# Side-chain changes in a nanobody modelled against 4a-hydroxytetrahydrobiopterin dehydratase

Target, 4a-hydroxytetrahydrobiopterin dehydratase from Candidatus Amesbacteria: MVDDWKPEKGKLVRELILEDFDAAVKLVNRIAVIAGELDHHPDIRIYDYKKLRIELYSHKEKRVTEKDWELAQRIEELLQFNGGQVKA

Starting nanobody: QVQLQESGGGLVQAGSSLRLACAATGSLLSFSLVGWYRQAPGKQRGMVAIINALGRTNYADSVKGRFTISRDNAKNTVYLQMNSLKPEDTATYYCHAERFYRDDNRVKIFEYWGQGTQVTVSS

The two are predicted to dock like this:
């Protein structure tokens, strides 16, 4: 949910944990497609093997803008939540 | 089990159209993304077109304006309409689906692939 994006030092931040490094890379690649469509790119860090930190900030405006929130919303739509459901 | 079955490939002349179909045994609404990838001999498999559960689409630059992805949720089928085919579109086309499961901050990704359908475009 977009509400899971937290303010931190003037940036909008999302922390996620994937199953492994390859899964984190795959999610990064999906995010890259969205960023290209919006012509607005996040800072992305994969760390601790499978953790993914995404930071949104508009460098030109030096603040979080509506483009950052749009990117956050698009990323959350990609992650479409199934309520912890299974592999059907 | 989730299964994906492609159909609609074939041999056609440059400038022709084809429509690929991918039938899924489960509900398309359960996938975060469904789409088409292609692989020509000696090349890496690459994205052609994808569509998410909300209907948002994305296309490879090489096919924009010529290819259209769509889905029919009632038939659990995803289509790729390919117009103005070129010899460089020759490849095996694979249906691909993925599910993202998010529980709090934990994300799992499951992927499913069809067996592929051959598209050959002669000049």
């Amino acid at each position: 949910m977009v509400d899971d994006w937290k303010p931190e030092k003037g940036k909008l931040v999302r922390e996620l944990i994937l199953e492994d490094f390859d899964a984190a890379v795959k999610l990064v690649n999906r995010i890259a497609v969205i960023a290209g469509e919006l012509d607005h790119h996040p800072d992305i860090r994969i760390y601790d093997y499978k953790k993914l930190r995404i930071e949104l900030y508009s460098h030109k405006e030096k603040r979080v803008t509506e483009k950052d929130w749009e990117l956050a919303q698009r990323i959350e739509e990609l992650l479409q939540f199934n309520g912890g459901q299974v592999k059907a | 089990q989730v299964q994906l079955q492609e159909s609609g490939g074939g041999l056609v002349q440059a400038g022709s159209s084809l429509r690929l179909a991918c039938a899924a045994t489960g509900s398309l609404l359960s996938f975060s993304l469904v789409g088409w990838y292609r692989q020509a001999p000696g090349k890496q498999r690459g994205m052609v077109a994808i569509i998410n559960a909300l209907g948002r689409t994305n296309y490879a630059d090489s096919v924009k304006g010529r290819f259209t992805i769509s889905r029919d949720n009632a038939k659990n089928t995803v289509y790729l309409q390919m117009n103005s085919l070129k010899p460089e579109d020759t490849a095996t086309y694979y249906c691909h689906a993925e599910r993202f499961y998010r529980d709090d901050n934990r994300v799992k990704i499951f992927e499913y692939w069809g067996q592929g359908t051959q598209v050959t475009v002669s000049s």

The site spans a target strand (Arg14 to Ile17), two helices carrying Lys26, Leu27, Arg30, Arg74, Glu77 and Leu78, and the loop beginning at Leu79. Numbering is sequential along each chain and follows no antibody scheme. All structures and outcomes here are predicted, not measured.

## 1. L54G+F100I+R106V+I109L

In CDR2, Leu54 rests against target Glu77. In CDR3, Phe100 covers target Leu27, Leu78 and Leu79, Arg106 meets Ile17, and Ile109 meets Lys26. Once these changes are made, the predicted interaction is preserved, and the starting sequence remains the best design so far. Gly54 loses contact and Val106 nearly does, but Ile100 keeps target Leu78 and Leu79 while Leu109 finds Ala23, perhaps preserving enough hydrophobic burial.

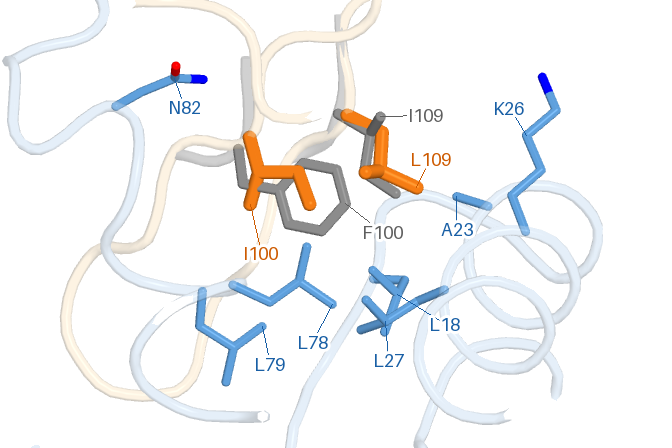
F100I and I109L (old side chains gray, new orange) are shown with target Ala23, Lys26, Leu27, Leu78 and Leu79 (blue). In every panel, a dashed line is a polar contact in that particular model; the discussion ignores those that don't recur across predictions.

## 2. F100D+R102S

Phe100 covers the target's leucine patch, and Arg102 forms salt bridges with target Asp4 and Glu76. Carrying these changes, the nanobody is probably a far weaker binder and is not kept. It cannot be placed reliably on the target. Burying a carboxylate among leucines and losing the salt bridges could both contribute.

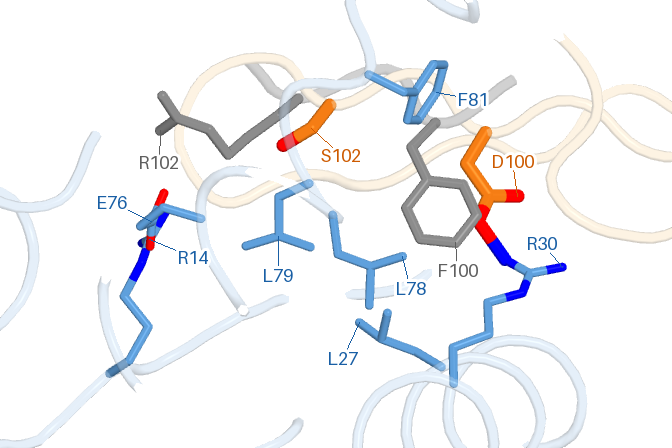
F100D and R102S are shown with target Leu27, Glu76, Leu78 and Leu79.

## 3. S32T+E111F

Ser32 in CDR1 grazes target Leu78 and Gln80, while Glu111 in CDR3 pairs with target Lys26. Predicted binding suffers, and the mutant is dropped. Thr32 gains hydrogen bonding to target Arg30, but Phe111 only brushes Lys26. The lost salt bridge may outweigh the gain.

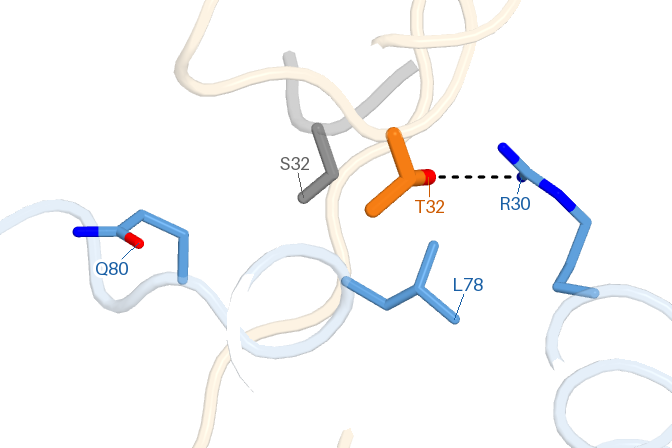
S32T is shown with target Arg30, Leu78 and Gln80.

## 4. V107I+E111P

Val107 nestles among target Leu16, Leu18 and Leu79 and hydrogen-bonds to Ile17 through the backbone, while Glu111 pairs with Lys26. Computed affinity turns out lower, so neither change is kept. Ile107 retains the backbone pairing but loses target Leu79, and Pro111 cannot form the salt bridge. Either loss could matter.

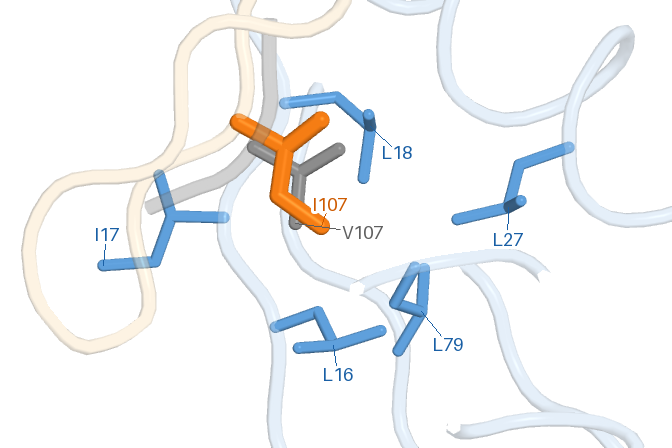
V107I is shown with target Leu16, Ile17, Leu18 and Leu79.

## 5. R56Q+E98I

Arg56 in CDR2 lies against the like-charged target Arg74, and Glu98 in CDR3 forms a salt bridge with target Arg30. Modelled binding is essentially unaffected, and the starting design stands. Both new side chains make only glancing contact. Relief of repulsion may offset the lost salt bridge.

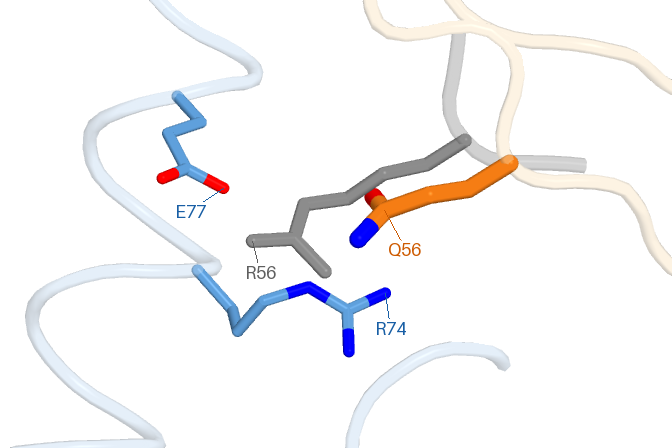
R56Q is shown with target Arg74 and Glu77.

## 6. S30N+F100V

Ser30 in CDR1 skims target Asn82, and Phe100 spans the leucine patch. The mutant is predicted to bind about as tightly and is not adopted. Asn30 has no lasting contact, and Val100 reaches only target Leu79. A smaller hydrophobic residue seems tolerable at position 100.

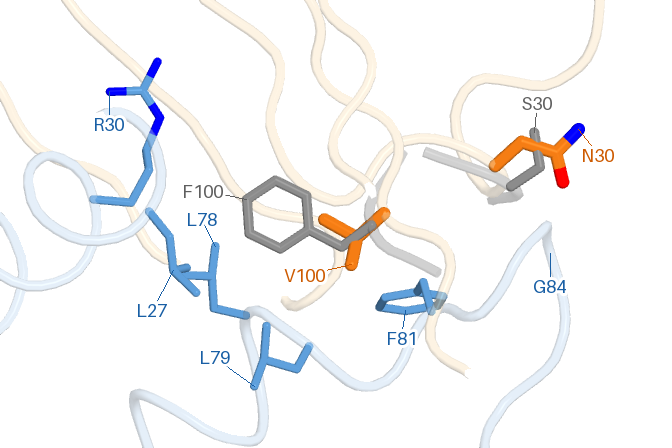
F100V and S30N are shown with target Leu27, Leu78, Leu79 and Phe81.

## 7. S30I+V107A

Ser30 lies at the interface edge, whereas Val107 sits among target Leu16, Leu18 and Leu79. Once both are changed, the predicted interaction is undermined, and the mutant is discarded. Ile30 gains a backbone hydrogen bond to target Gln80. Ala107 still pairs with target Ile17 but loses the leucine contacts, the likelier cost.

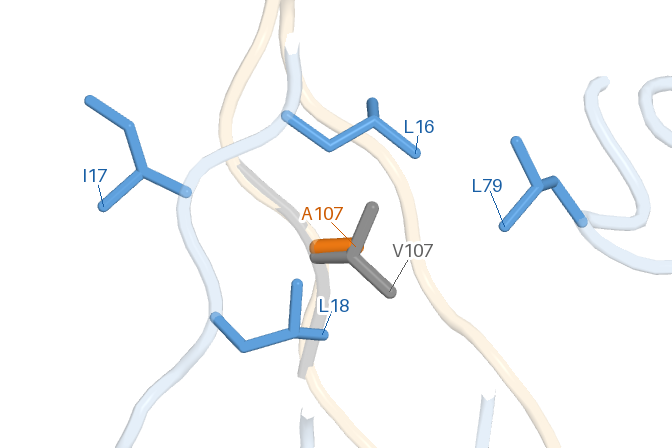
V107A is shown with target Leu16, Ile17, Leu18 and Leu79.

## 8. S30T+R56Y+R106F+V107E

Ser30 lies near target Asn82, Arg56 against Arg74, Arg106 against Ile17, and Val107 among the leucines. With these changes the nanobody is expected to bind far more weakly and is set aside. No dependable binding mode emerges. A charge in the hydrophobic niche of Val107 is a plausible cause, though it is not tested alone.

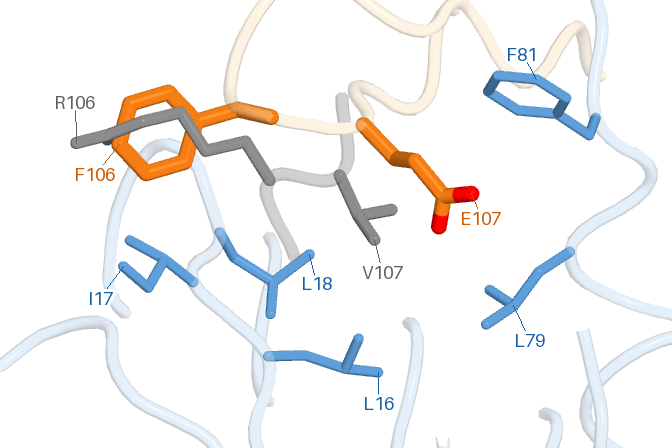
V107E and R106F, overlaid on the earlier pose, are shown with target Leu16, Ile17, Leu18 and Leu79.

## 9. N58W+D104E

Asn58 in CDR2 touches target Val33 and hydrogen-bonds to Glu37, while Asp104 in CDR3 grazes target Arg14. Predicted binding holds level, and neither change is retained. Trp58 keeps the packing without the hydrogen bond, suggesting that this bond is dispensable. Glu104 remains peripheral.

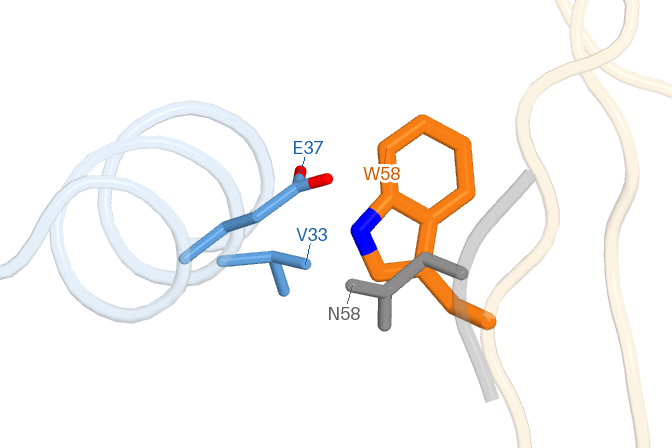
N58W is shown with target Val33 and Glu37.

## 10. V107I+K108H

Val107 contacts target Leu16, Leu18 and Leu79, and Lys108 lies along target Glu19. Computed affinity turns out much lower, and the mutant is dropped. Its placement is uncertain, so contacts offer no explanation. Both mutants containing Ile107 lose ground, hinting at a tight niche, although losing the positive charge beside Glu19 may also matter.

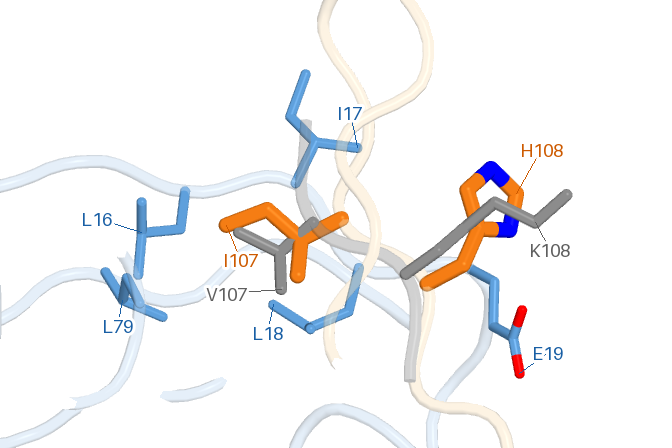
V107I and K108H are shown with target Leu16, Leu18, Glu19 and Leu79.

## 11. L54R+R56A

Leu54 rests against target Glu77, and Arg56 against target Arg74. Modelled binding is enhanced, and this mutant becomes the best design so far. Arg54 forms a salt bridge with Glu77, while Ala56 lightly meets target Glu37. The positive charge is still near Arg74 but now has an acidic partner, which probably helps.

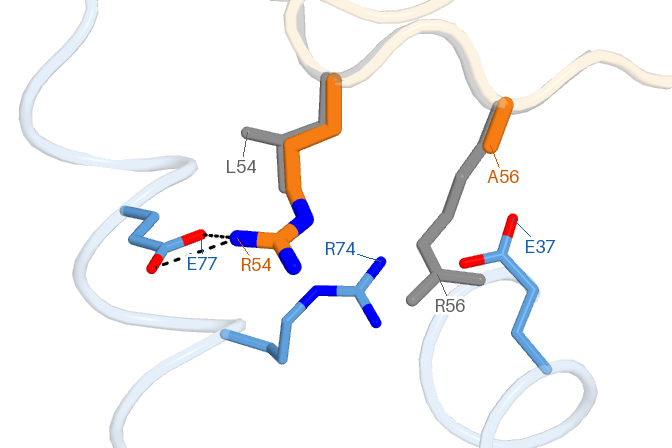
L54R and R56A, with the old binder overlaid on the new pose, are shown with target Glu37, Arg74 and Glu77.

## 12. L33R+F100E

Leu33 in CDR1 leans on target Arg30, and Phe100 now touches Arg30 as well as the leucine patch. The mutant is predicted to bind far more loosely and is not kept. It has no reliable placement. Arg33 would face a like charge, and Glu100, like Asp100 earlier, would put an acid on a hydrophobic surface.

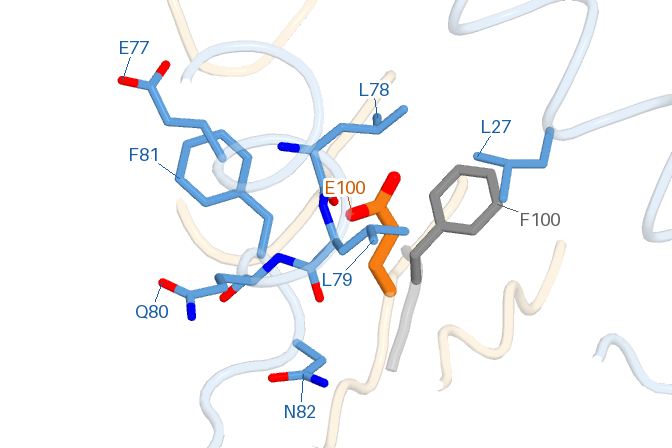
F100E, overlaid on the earlier pose, is shown with target Leu27, Leu78 and Leu79.

## 13. F100W+F110Y

Phe100 contacts target Leu27, Arg30, Leu78 and Leu79, whereas Phe110 has no persistent partner. Once these changes are made, the predicted interaction is strengthened, and both are carried forward. Trp100 keeps those contacts and extends to target Lys26, while Tyr110 stays off the interface. The broader indole ring is the likelier contributor, though it is not isolated.

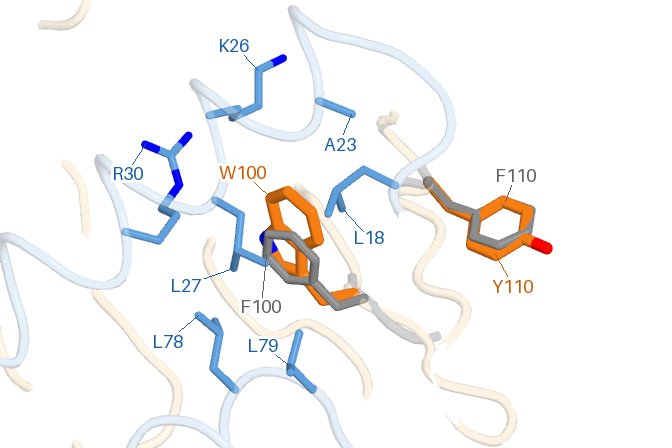
F100W and F110Y are shown with target Lys26, Leu27, Arg30, Leu78 and Leu79.

## 14. N52T+A53N+Y101T+R102K

In CDR2, Asn52 brushes target Glu37 and Arg74, and Ala53 has no steady partner. Tyr101 skims target Leu79 and Phe81, while Arg102 pairs with Asp4 and Glu76. Carrying these changes, the nanobody is probably a stronger binder, and it becomes the best design so far. Asn53 hydrogen-bonds to the backbone of target Glu77. Lys102 gives up target Asp4 but keeps Glu76, adding contact with Phe81 and backbone pairing with Gln80. Both threonines touch only lightly, so the new hydrogen bonds may underlie the gain.

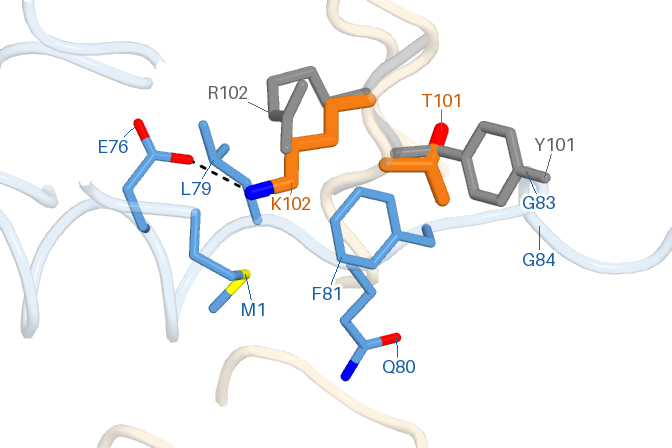
R102K and Y101T are shown with target Glu76, Leu79, Gln80 and Phe81.

## 15. S32R+R99I+T101D+R106K

Ser32 now hydrogen-bonds to the backbone of target Leu78. Arg99 touches target Gly84, Thr101 grazes Gln80, and Arg106 grazes Ile17. Predicted binding suffers, and the mutant is discarded. Arg32 hydrogen-bonds to target Glu77, Gln80 and Asn82, Ile99 meets Val86, and Asp101 pairs with Lys87. These added contacts do not explain the decline.

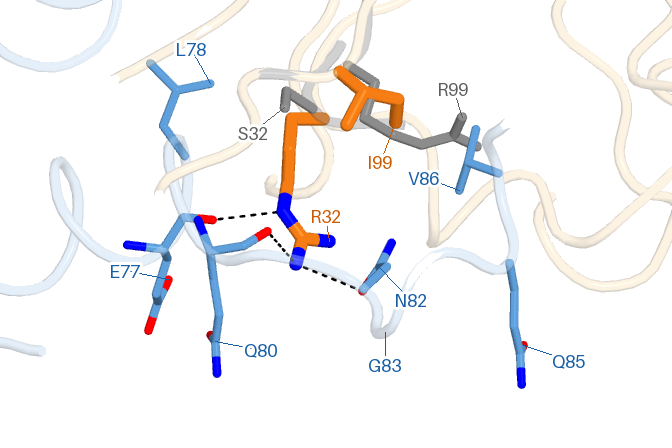
S32R and R99I are shown with target Glu77, Leu78, Gln80, Asn82 and Val86.

## 16. D104G+R106E

Asp104 and Arg106 only brush target Arg14 and Ile17, respectively. Computed affinity turns out about the same, and the best design so far stands. Gly104 gains a backbone hydrogen bond to Arg14, and Glu106 remains marginal. Tolerance of a charge reversal suggests that side chain 106 is largely exposed.

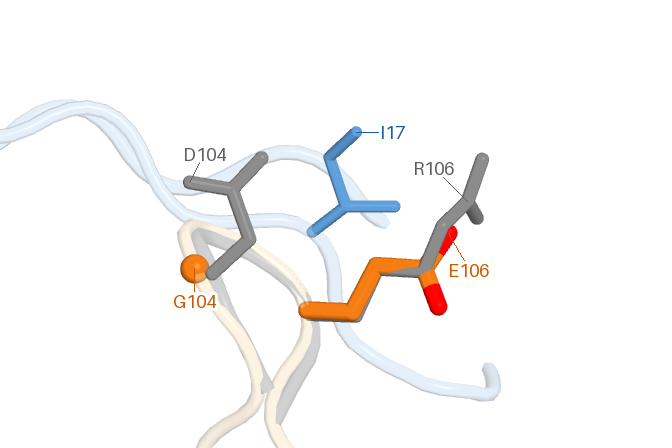
D104G and R106E are shown with target Ile17.

## 17. S32Y+R54F+G55K+Y112L

Ser32 hydrogen-bonds to target Leu78, Arg54 pairs with Glu77, Gly55 skims Glu37, and Tyr112 has no stable contact. Modelled binding is sharply diminished, and the mutant is dropped. The nanobody shifts on the target, Tyr32 loses the hydrogen bond, and Phe54 loses the salt bridge. Those losses, or poor accommodation of the bulkier residues, may be responsible.

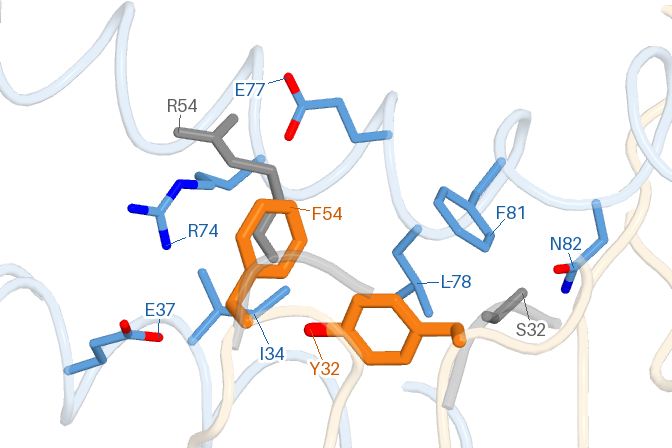
R54F and S32Y are shown with target Arg74, Glu77 and Leu78.

## 18. D104G+K108R

Asp104 grazes target Arg14, and Lys108 lies along target Glu19. The mutant is predicted to bind about as tightly and is not adopted. Gly104 again hydrogen-bonds to Arg14, and Arg108 forms a salt bridge with Glu19. Solvent exposure may make both bonds worth little.

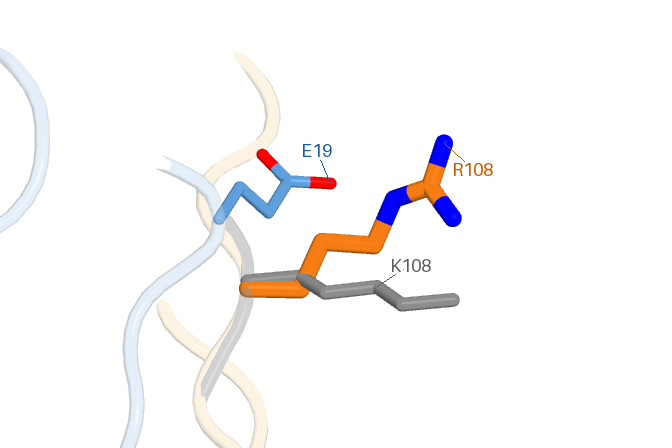
K108R is shown with target Glu19.

## Final design and what the target favors

The best design overall is mutant 14, which carries N52T+A53N+L54R+R56A+F100W+Y101T+R102K+F110Y. It is predicted to bind far better than the starting nanobody, with a confidently modelled interface.

Final sequence: QVQLQESGGGLVQAGSSLRLACAATGSLLSFSLVGWYRQAPGKQRGMVAIITNRGATNYADSVKGRFTISRDNAKNTVYLQMNSLKPEDTATYYCHAERWTKDDNRVKIYEYWGQGTQVTVSS

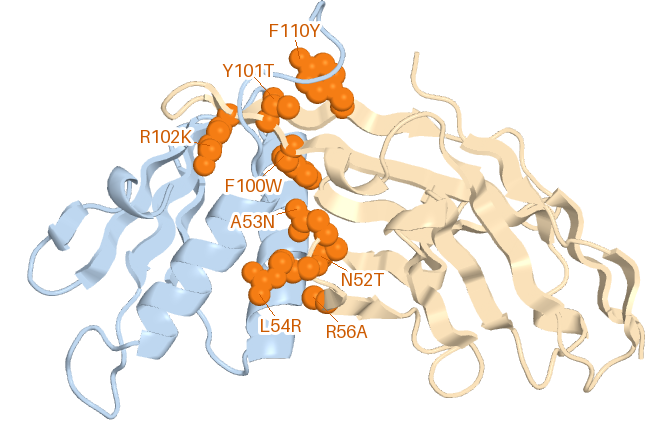
The final complex is shown with the target pale blue, the binder pale orange and the changed side chains as orange spheres.

The predictions favor a hydrophobic center supplied by CDR3. Binder position 100 covers target Leu27, Leu78 and Leu79, with tryptophan the most promising choice. Valine suits position 107, between target Leu16, Leu18 and Leu79, where the backbone also pairs with Ile17.

Around this center, the favored design sets binder Arg54 against target Glu77, Lys102 against Glu76, and Glu111 against Lys26. Binder Ser32 and Asn53 add hydrogen bonds to the target backbone, while positions 58, 104 and 106 appear permissive.

The predictions argue against acids at binder positions 100 and 107, resizing Val107, enlarging Ser32, removing Glu111, and placing arginine at position 33 beside target Arg30. Each of these inferences rests on mutants with several changes.